The target was ribosome-binding factor A from a Clostridiales bacterium, a protein that helps the small ribosomal subunit mature. Its site combined helical surfaces, bearing both charged and nonpolar side chains, with an adjoining loop. The binder was an antibody Fv. All structures and binding effects described here were inferred by computation, and none was observed.

Target sequence: MSERILRVNSEIQKAISYIIANEIKNPLIKGLITVTKVDTTADLDQCKVYLSIFEEDTKDEVFNQIKHSAGFIRRELARAVDLRKVPFLTFYLDESFAYGSKIDETINKINEDRNN

Starting design: VH: QVQLVQSGAEVKKPGASVKVSCKASGYDSPFYTDSWVRQAPGQGIEWMGWISPFFDELNYAQKVQGRVTMTTDRSTSTAYMDLRSLRSDDTAVYYCARDKYAIVFLEGPGQGMGVWGQGTTVTVSS VL: DVVMTQSPLSLPVTLGQPASISCRSSQSLLDEFGNSRLNWFQQRPGQSPRRLIYKASNRASGVPDRFSGSGSGTDFTLKISRVEAEDVGFYYCMQGVQGSATFGGGTKVEIK

Computed backbone of the complex, before any changes:
Amino acid sequence: MSERILRVNSEIQKAISYIIANEIKNPLIKGLITVTKVDTTADLDQCKVYLSIFEEDTKDEVFNQIKHSAGFIRRELARAVDLRKVPFLTFYLDESFAYGSKIDETINKINEDRNN
Amino acid sequence: QVQLVQSGAEVKKPGASVKVSCKASGYDSPFYTDSWVRQAPGQGIEWMGWISPFFDELNYAQKVQGRVTMTTDRSTSTAYMDLRSLRSDDTAVYYCARDKYAIVFLEGPGQGMGVWGQGTTVTVSS
Amino acid sequence: DVVMTQSPLSLPVTLGQPASISCRSSQSLLDEFGNSRLNWFQQRPGQSPRRLIYKASNRASGVPDRFSGSGSGTDFTLKISRVEAEDVGFYYCMQGVQGSATFGGGTKVEIK
Repeated sequence: MSERILRVNSEIQKAISYIIANEIKNPLIKGLITVTKVDTTADLDQCKVYLSIFEEDTKDEVFNQIKHSAGFIRRELARAVDLRKVPFLTFYLDESFAYGSKIDETINKINEDRNN
Repeated sequence: QVQLVQSGAEVKKPGASVKVSCKASGYDSPFYTDSWVRQAPGQGIEWMGWISPFFDELNYAQKVQGRVTMTTDRSTSTAYMDLRSLRSDDTAVYYCARDKYAIVFLEGPGQGMGVWGQGTTVTVSS
Repeated sequence: DVVMTQSPLSLPVTLGQPASISCRSSQSLLDEFGNSRLNWFQQRPGQSPRRLIYKASNRASGVPDRFSGSGSGTDFTLKISRVEAEDVGFYYCMQGVQGSATFGGGTKVEIK
């Protein structure tokens, strides 16, 4: 990845983080949401956006609501910064946090079996 | 939409400092670059520097490097340009200008200067 | 540093006739995507500058369509298809590439 695209990724990551935190007015999008990285193709056609969502109970709903807002986020990015070509955004969950939550859930199920 | 309103005219003696303010209104995005330029009487336009607060970047023109400081107060939406050790050839109208932050790939943001303040006359005389 | 050279320095024009201003850069203004980052500004007497054209050929919002920009790389032109009285003033080209900005020396447009 060239130094050029690394700078683009850093700037897009900061802008998207701001847009998600401050520009989306969907009340279902709540809690601590972190953009952990972005990965933009060199031709600026596509941008993968990786999210960490802290609230495990609402994580899947929040993620789906952010995906439904992809067009809005892209339009706000295009409006707010001067970027020659505005990439299409695709969102992913950062699996390192999700994996930790699955381990905790499994432990709780084992303990429930012992208590009865 | 966006309006930039600058502080009033200043008369200074050589060796003093001047701080020009530029208050933005009607702006709804943190992704901007503020540029400062000046225009001596009857002369063209000279670039002094730029600042992009959200991305924590700035650059000063070499001619004023060491004498200029550009800052931003986000709580009041006000940019400042402080020019120290004034000389008679610093007499000029000083302008602030703003545009969207440009994601360009080489040396930092481009400067489009899409919106301009009304100008601040600074006169340096003994 | 990038040197911007405008011509002519003074341009007397007849109302309703076309006018043309040239700007030359000492270095290419092309970015990596083929955009020439050249801007044109108008400064009416006693006023601050306003942007007319950005990226060589794009009209800024609210700018009349009689203004057009053309050119790429190092050679650029601002055209006024039919000059009106309110077009009197100074015109400046500017490059904003490479983390700095450089203005041309300006062209004074006046009605003869």

Binder residues carry H: or L: for the heavy or light chain, numbered sequentially along each; target residues have no prefix. Initially, CDR-H1 and CDR-H2 lay against the helix around K14 and Y18, CDR-H3 ran between E11 and the loop at D82, and the light chain met R4, D82 and R84. Each candidate was made from, and compared with, the best design so far, called the parent.

The first candidate combined H:P30L, H:I103P and L:R37S, which probably left the binder holding the target far less tightly. It could not be placed reliably on the target. In the parent, H:P30 rested against Y18, L:R37 formed a salt bridge with D82, and H:I103 lay among V8, E11, V81 and L83 while hydrogen bonding to the D82 backbone. Proline lacks a backbone NH and serine lacks a charge, so both links to D82 may have suffered, although no edit was isolated.

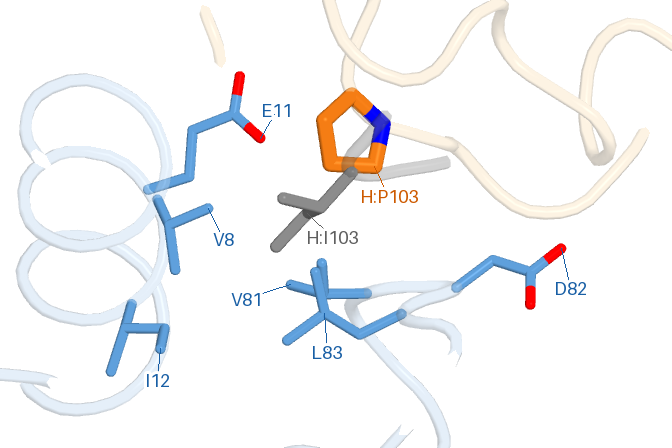
H:I103P beside V8, E11, V81, D82 and L83, with the old side chain gray, the new one orange and target residues blue. Dashes in these pictures mark polar contacts in a single prediction; the discussion ignores those that don't recur across predictions.

Predicted affinity after H:F54L stood far below that of the parent, and the binding geometry became uncertain. The phenylalanine had lain against K14 and Y18. Leucine is also hydrophobic, but it presumably could not replace a broad, flat ring against a tyrosine and the aliphatic stem of a lysine.

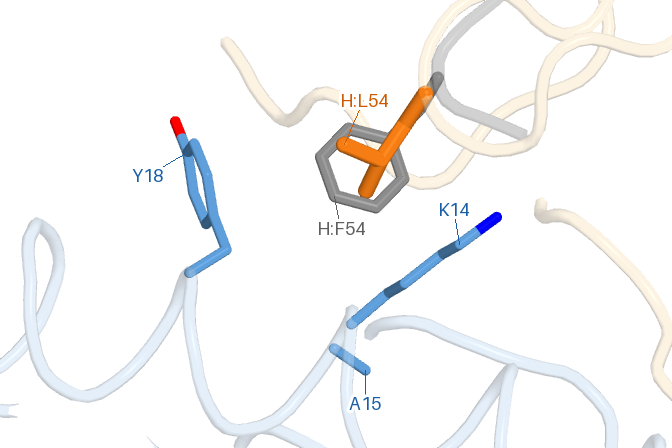
H:F54L with K14, A15 and Y18.

Given H:P109R, the model expected improved binding, and this candidate became the parent. The proline had only grazed R7, and the arginine brought a positive charge near that same positive residue. This would ordinarily be unfavorable, so the contacts did not explain the gain.

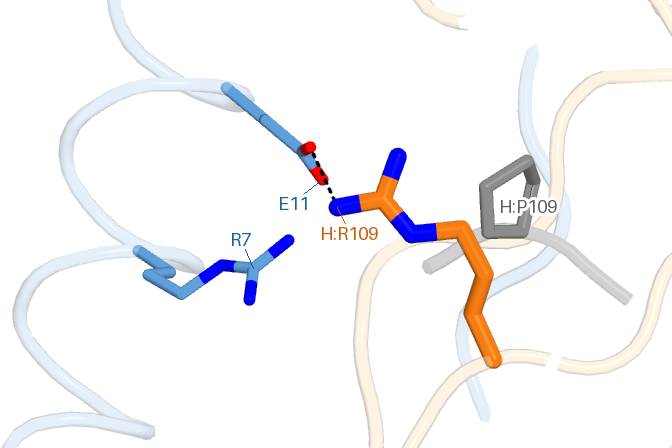
H:P109R with R7 and E11.

The interface after H:Y101V and L:A101P was predicted to be far less stable, with no dependable pose. H:Y101 had leaned on E11 and hydrogen bonded to it, while its backbone paired with that of D82. L:A101 had made no lasting target contact, but a proline there could have reshaped CDR-L3. This candidate could not separate the two effects.

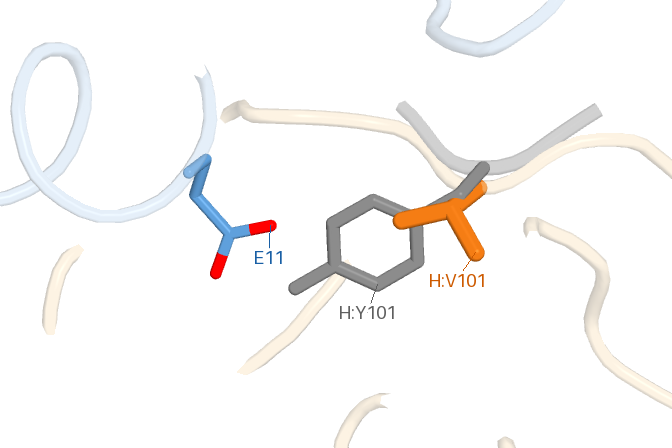
H:Y101V with E11.

L:E32D probably left the binder holding the target about as tightly, and the parent was kept. Aspartate formed the same salt bridge with R4 as glutamate had, suggesting that the long, flexible arginine could accommodate a shorter partner.

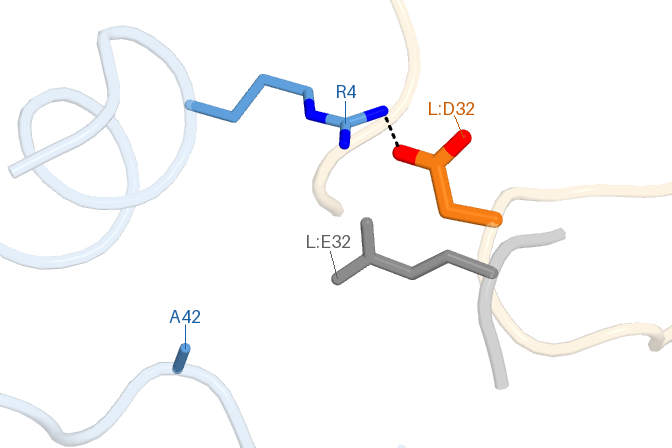
L:E32D with R4 and A42.

Predicted affinity after H:I103L stood below that of the parent. Leucine kept the backbone bond to D82 and the contacts with E11, V81 and L83, but no longer reached V8. Nearby, H:A102 lost touch with D82, while H:K100 gained contact with R79. Moving the side-chain branch apparently gave a poorer fit in this version of the loop.

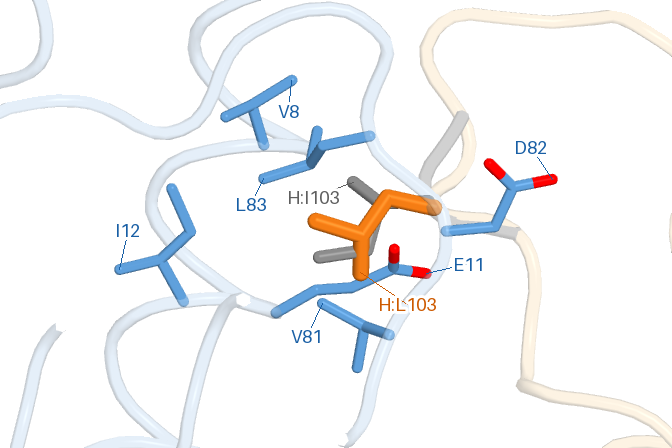
H:I103L with V8, E11, I12, V81, D82 and L83.

Given H:F31I, the model expected greatly diminished binding and could not settle on a pose. H:F31 had occupied a hydrophobic patch formed by A15, Y18, I19, A80 and V81. The smaller isoleucine may have covered too little of it, at least with the neighboring residues this parent supplied.

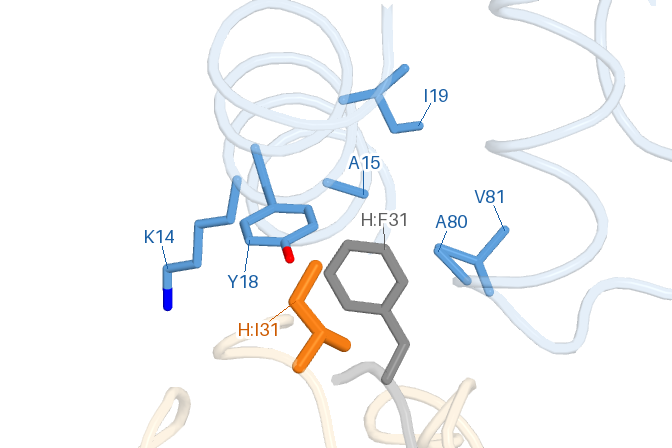
H:F31I with A15, Y18, I19, A80 and V81.

The interface after H:K100A was predicted to be far less stable, and its arrangement was unresolved. The lysine had stretched along A80, V81 and D82 and hydrogen bonded to the backbone of A78. Alanine offered neither the long stem nor the terminal amine, which likely explained the loss.

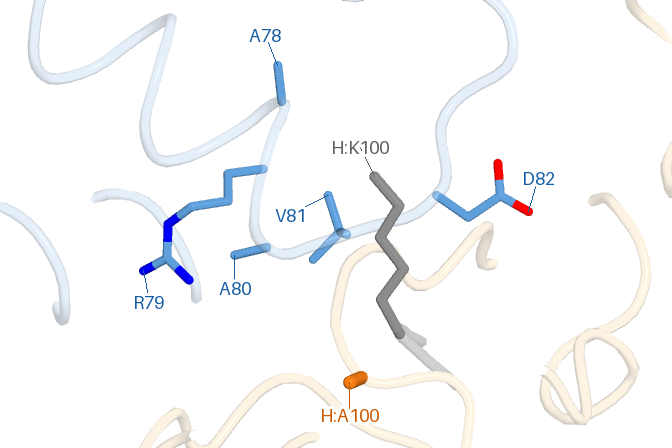
H:K100A, overlaid on the parent's pose, with A78, R79, A80, V81 and D82.

Together, H:F31I, H:A102I and L:E32D probably left the binder holding the target far less tightly, with no trustworthy placement. The original residues had met the hydrophobic patch, D82 and R4, respectively. Since H:F31I alone had been similarly costly in this parent and L:E32D had been neutral, losing the ring was the likeliest cause. The effect of H:A102I remained unknown.

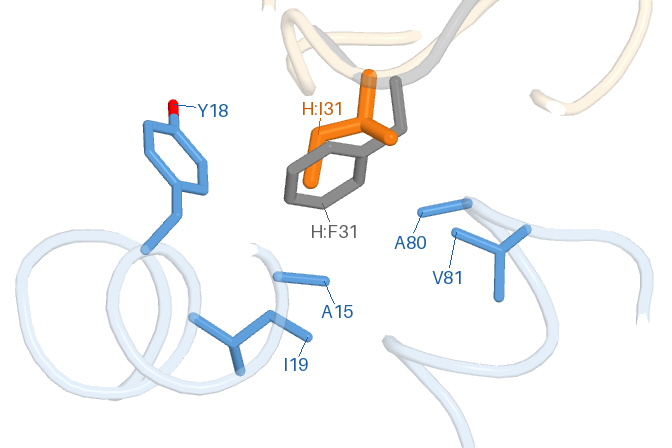
H:F31I with A15, Y18, I19, A80 and V81.

Predicted affinity after H:I103L and H:V104G stood above that of the parent, so both were carried forward. This time leucine retained V8 and also reached I12. Glycine gave up the valine's contact with R7 but kept the backbone hydrogen bond to E11. R7 gained hydrogen bonds from H:Y101 and the H:F105 backbone, and L:F33 met R4, although H:A102 left D82. Because leucine alone had been unfavorable, glycine plausibly freed the loop to seat it better.

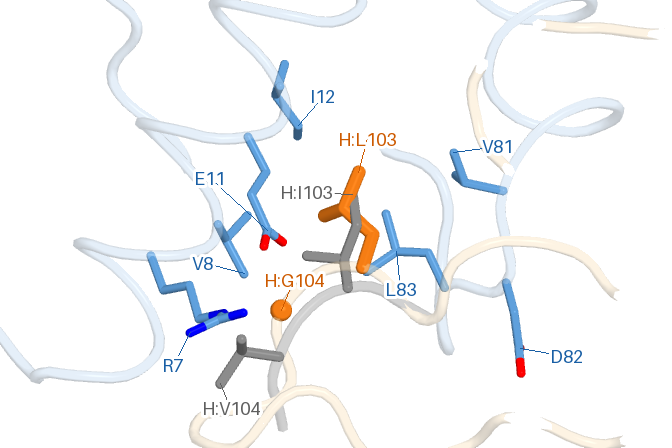
H:I103L and H:V104G with R7, V8, E11, I12, V81, D82 and L83.

Given H:S29L, H:G104R and H:L106Q, the model expected greatly diminished binding and found no reliable pose. H:S29 had only brushed R79 and A80, H:G104 had bonded to E11 through its backbone, and H:L106 had rested against E3 and R7. Arginine might have crowded the glycine's position near the positive R7, and glutamine might have weakened a nonpolar contact, but no single edit could be blamed.

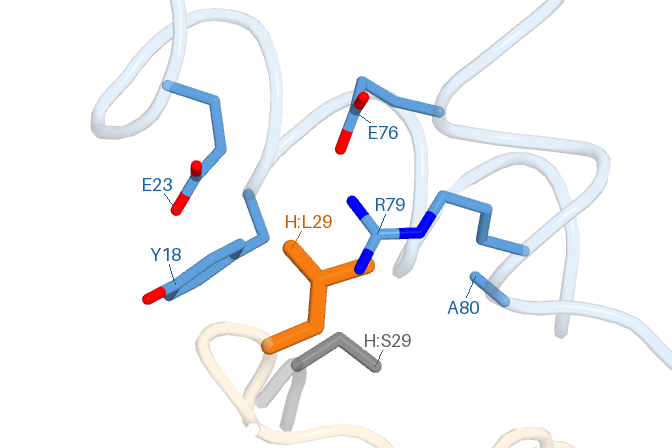
H:S29L with Y18, E23, R79 and A80.

The interface after H:F55L and L:E32P was predicted to be far less stable, leaving the binder's position in doubt. H:F55 had covered E11 and K14, whereas L:E32 by now scarcely reached R4. Losing the ring may have mattered, as at H:F54, or proline may have distorted CDR-L1.

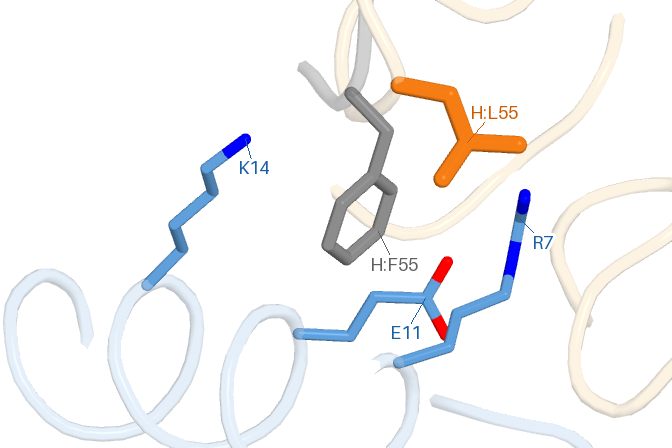
H:F55L, overlaid on the parent's pose, with R7, E11 and K14.

H:Y101V on its own probably left the binder holding the target more tightly, and it was retained. Valine lost the tyrosine's hydrogen bonds to R7 and E11, but touched V81 and preserved the backbone pairing with D82. H:R109, though near R7, now formed a salt bridge with E11, and H:E57 no longer sat close to that like charge. H:A102 regained D82, while H:L103 lost V8 and I12. Better charge pairing around E11 may have outweighed the losses. The earlier setback with this valine could therefore have reflected L:A101P or the different parent.

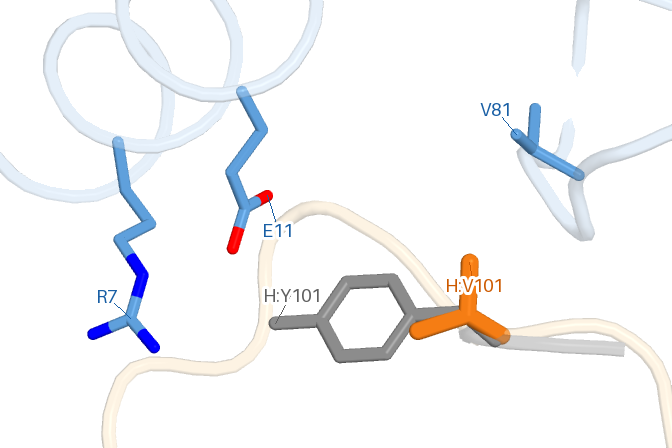
H:Y101V with R7, E11 and V81.

Predicted affinity after H:F31I and H:A102I stood above that of the parent, and both were adopted. H:I31 kept A15, Y18 and A80 but lost V81, while H:I102 touched D82 as alanine had. H:V101 exchanged its V81 contact for a backbone hydrogen bond with A80, and H:K100 gained contact with D82 while losing its bond to the R79 backbone. This pair had fared poorly alongside L:E32D, before positions H:101, H:103 and H:104 changed. The remodelled CDR-H3 perhaps made the ring dispensable.

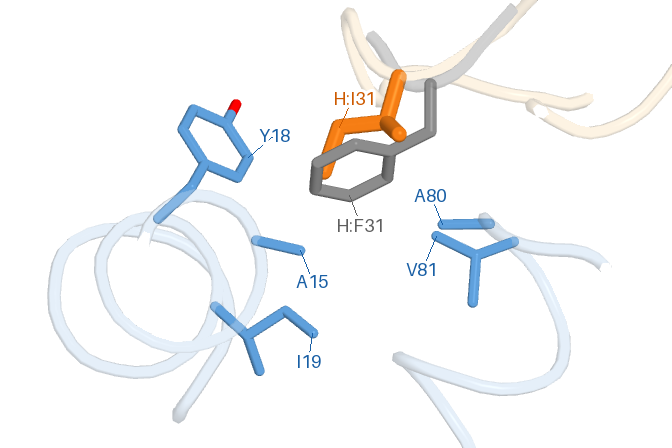
H:F31I with A15, Y18, I19, A80 and V81.

Given H:G114A, L:E32G and L:N35I, the model expected improved binding, and all three were kept. Neither residue at H:114 made steady contact with the target. Glycine at L:32 surrendered a salt bridge that the parent made with R4, and isoleucine at L:35 lay against R84 as asparagine had. L:F33, between them, gained I5, while H:I102 lost D82. A more flexible CDR-L1 may have let that ring settle further in, though the edits' contributions were not separated.

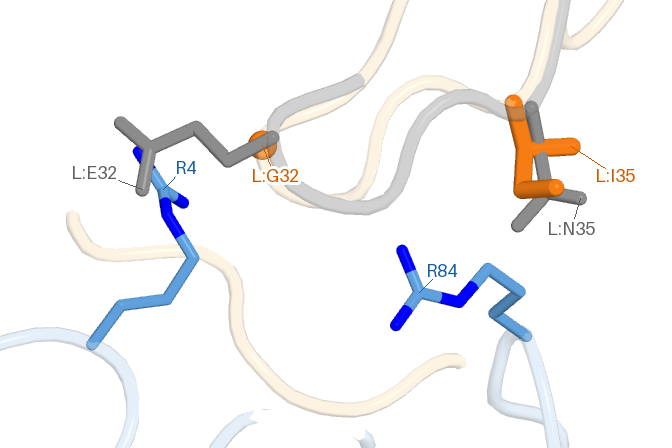
L:E32G and L:N35I with R4 and R84.

That candidate was the best overall, with a confidently modelled interface and predicted binding far better than that of the starting design. It carried H:F31I, H:Y101V, H:A102I, H:I103L, H:V104G, H:P109R, H:G114A, L:E32G and L:N35I.

Final design: VH: QVQLVQSGAEVKKPGASVKVSCKASGYDSPIYTDSWVRQAPGQGIEWMGWISPFFDELNYAQKVQGRVTMTTDRSTSTAYMDLRSLRSDDTAVYYCARDKVILGFLEGRGQGMAVWGQGTTVTVSS VL: DVVMTQSPLSLPVTLGQPASISCRSSQSLLDGFGISRLNWFQQRPGQSPRRLIYKASNRASGVPDRFSGSGSGTDFTLKISRVEAEDVGFYYCMQGVQGSATFGGGTKVEIK

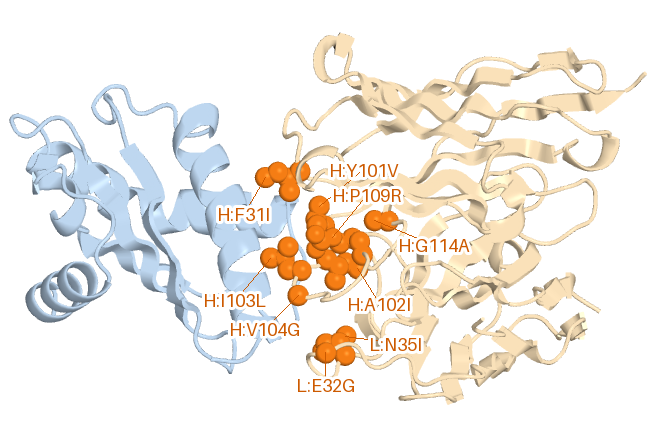
The whole final complex, with the target pale blue, the binder pale orange and side chains that differ from the start as orange spheres.

The predictions favored a binder that gripped the target's A78 to D82 stretch through its backbone. That meant a long lysine at H:100, backbone hydrogen bonds from H:101 and H:103, and a branched hydrophobic side chain at H:103, with leucine favored only alongside glycine at H:104. Positive L:R37 and L:K55 complemented D82, while H:E57 paired with R7 and H:R109 with E11.

Along the helix bearing K14 and Y18, the predictions favored an aromatic ring at H:54, less certainly one at H:55, and a hydrophobic residue at H:31. The ring of L:F33 covered R4, I5, V8, L44, L83 and R84, and a salt bridge from L:32 to R4 appeared expendable. Shrinking H:F54 or H:K100 was the clearest thing to avoid, and every candidate that introduced a proline also fared badly, though always with other edits. Smaller residues at H:31 and H:101 were favored only after CDR-H3 had changed around them, so each edit's predicted value had to be judged in its own parent.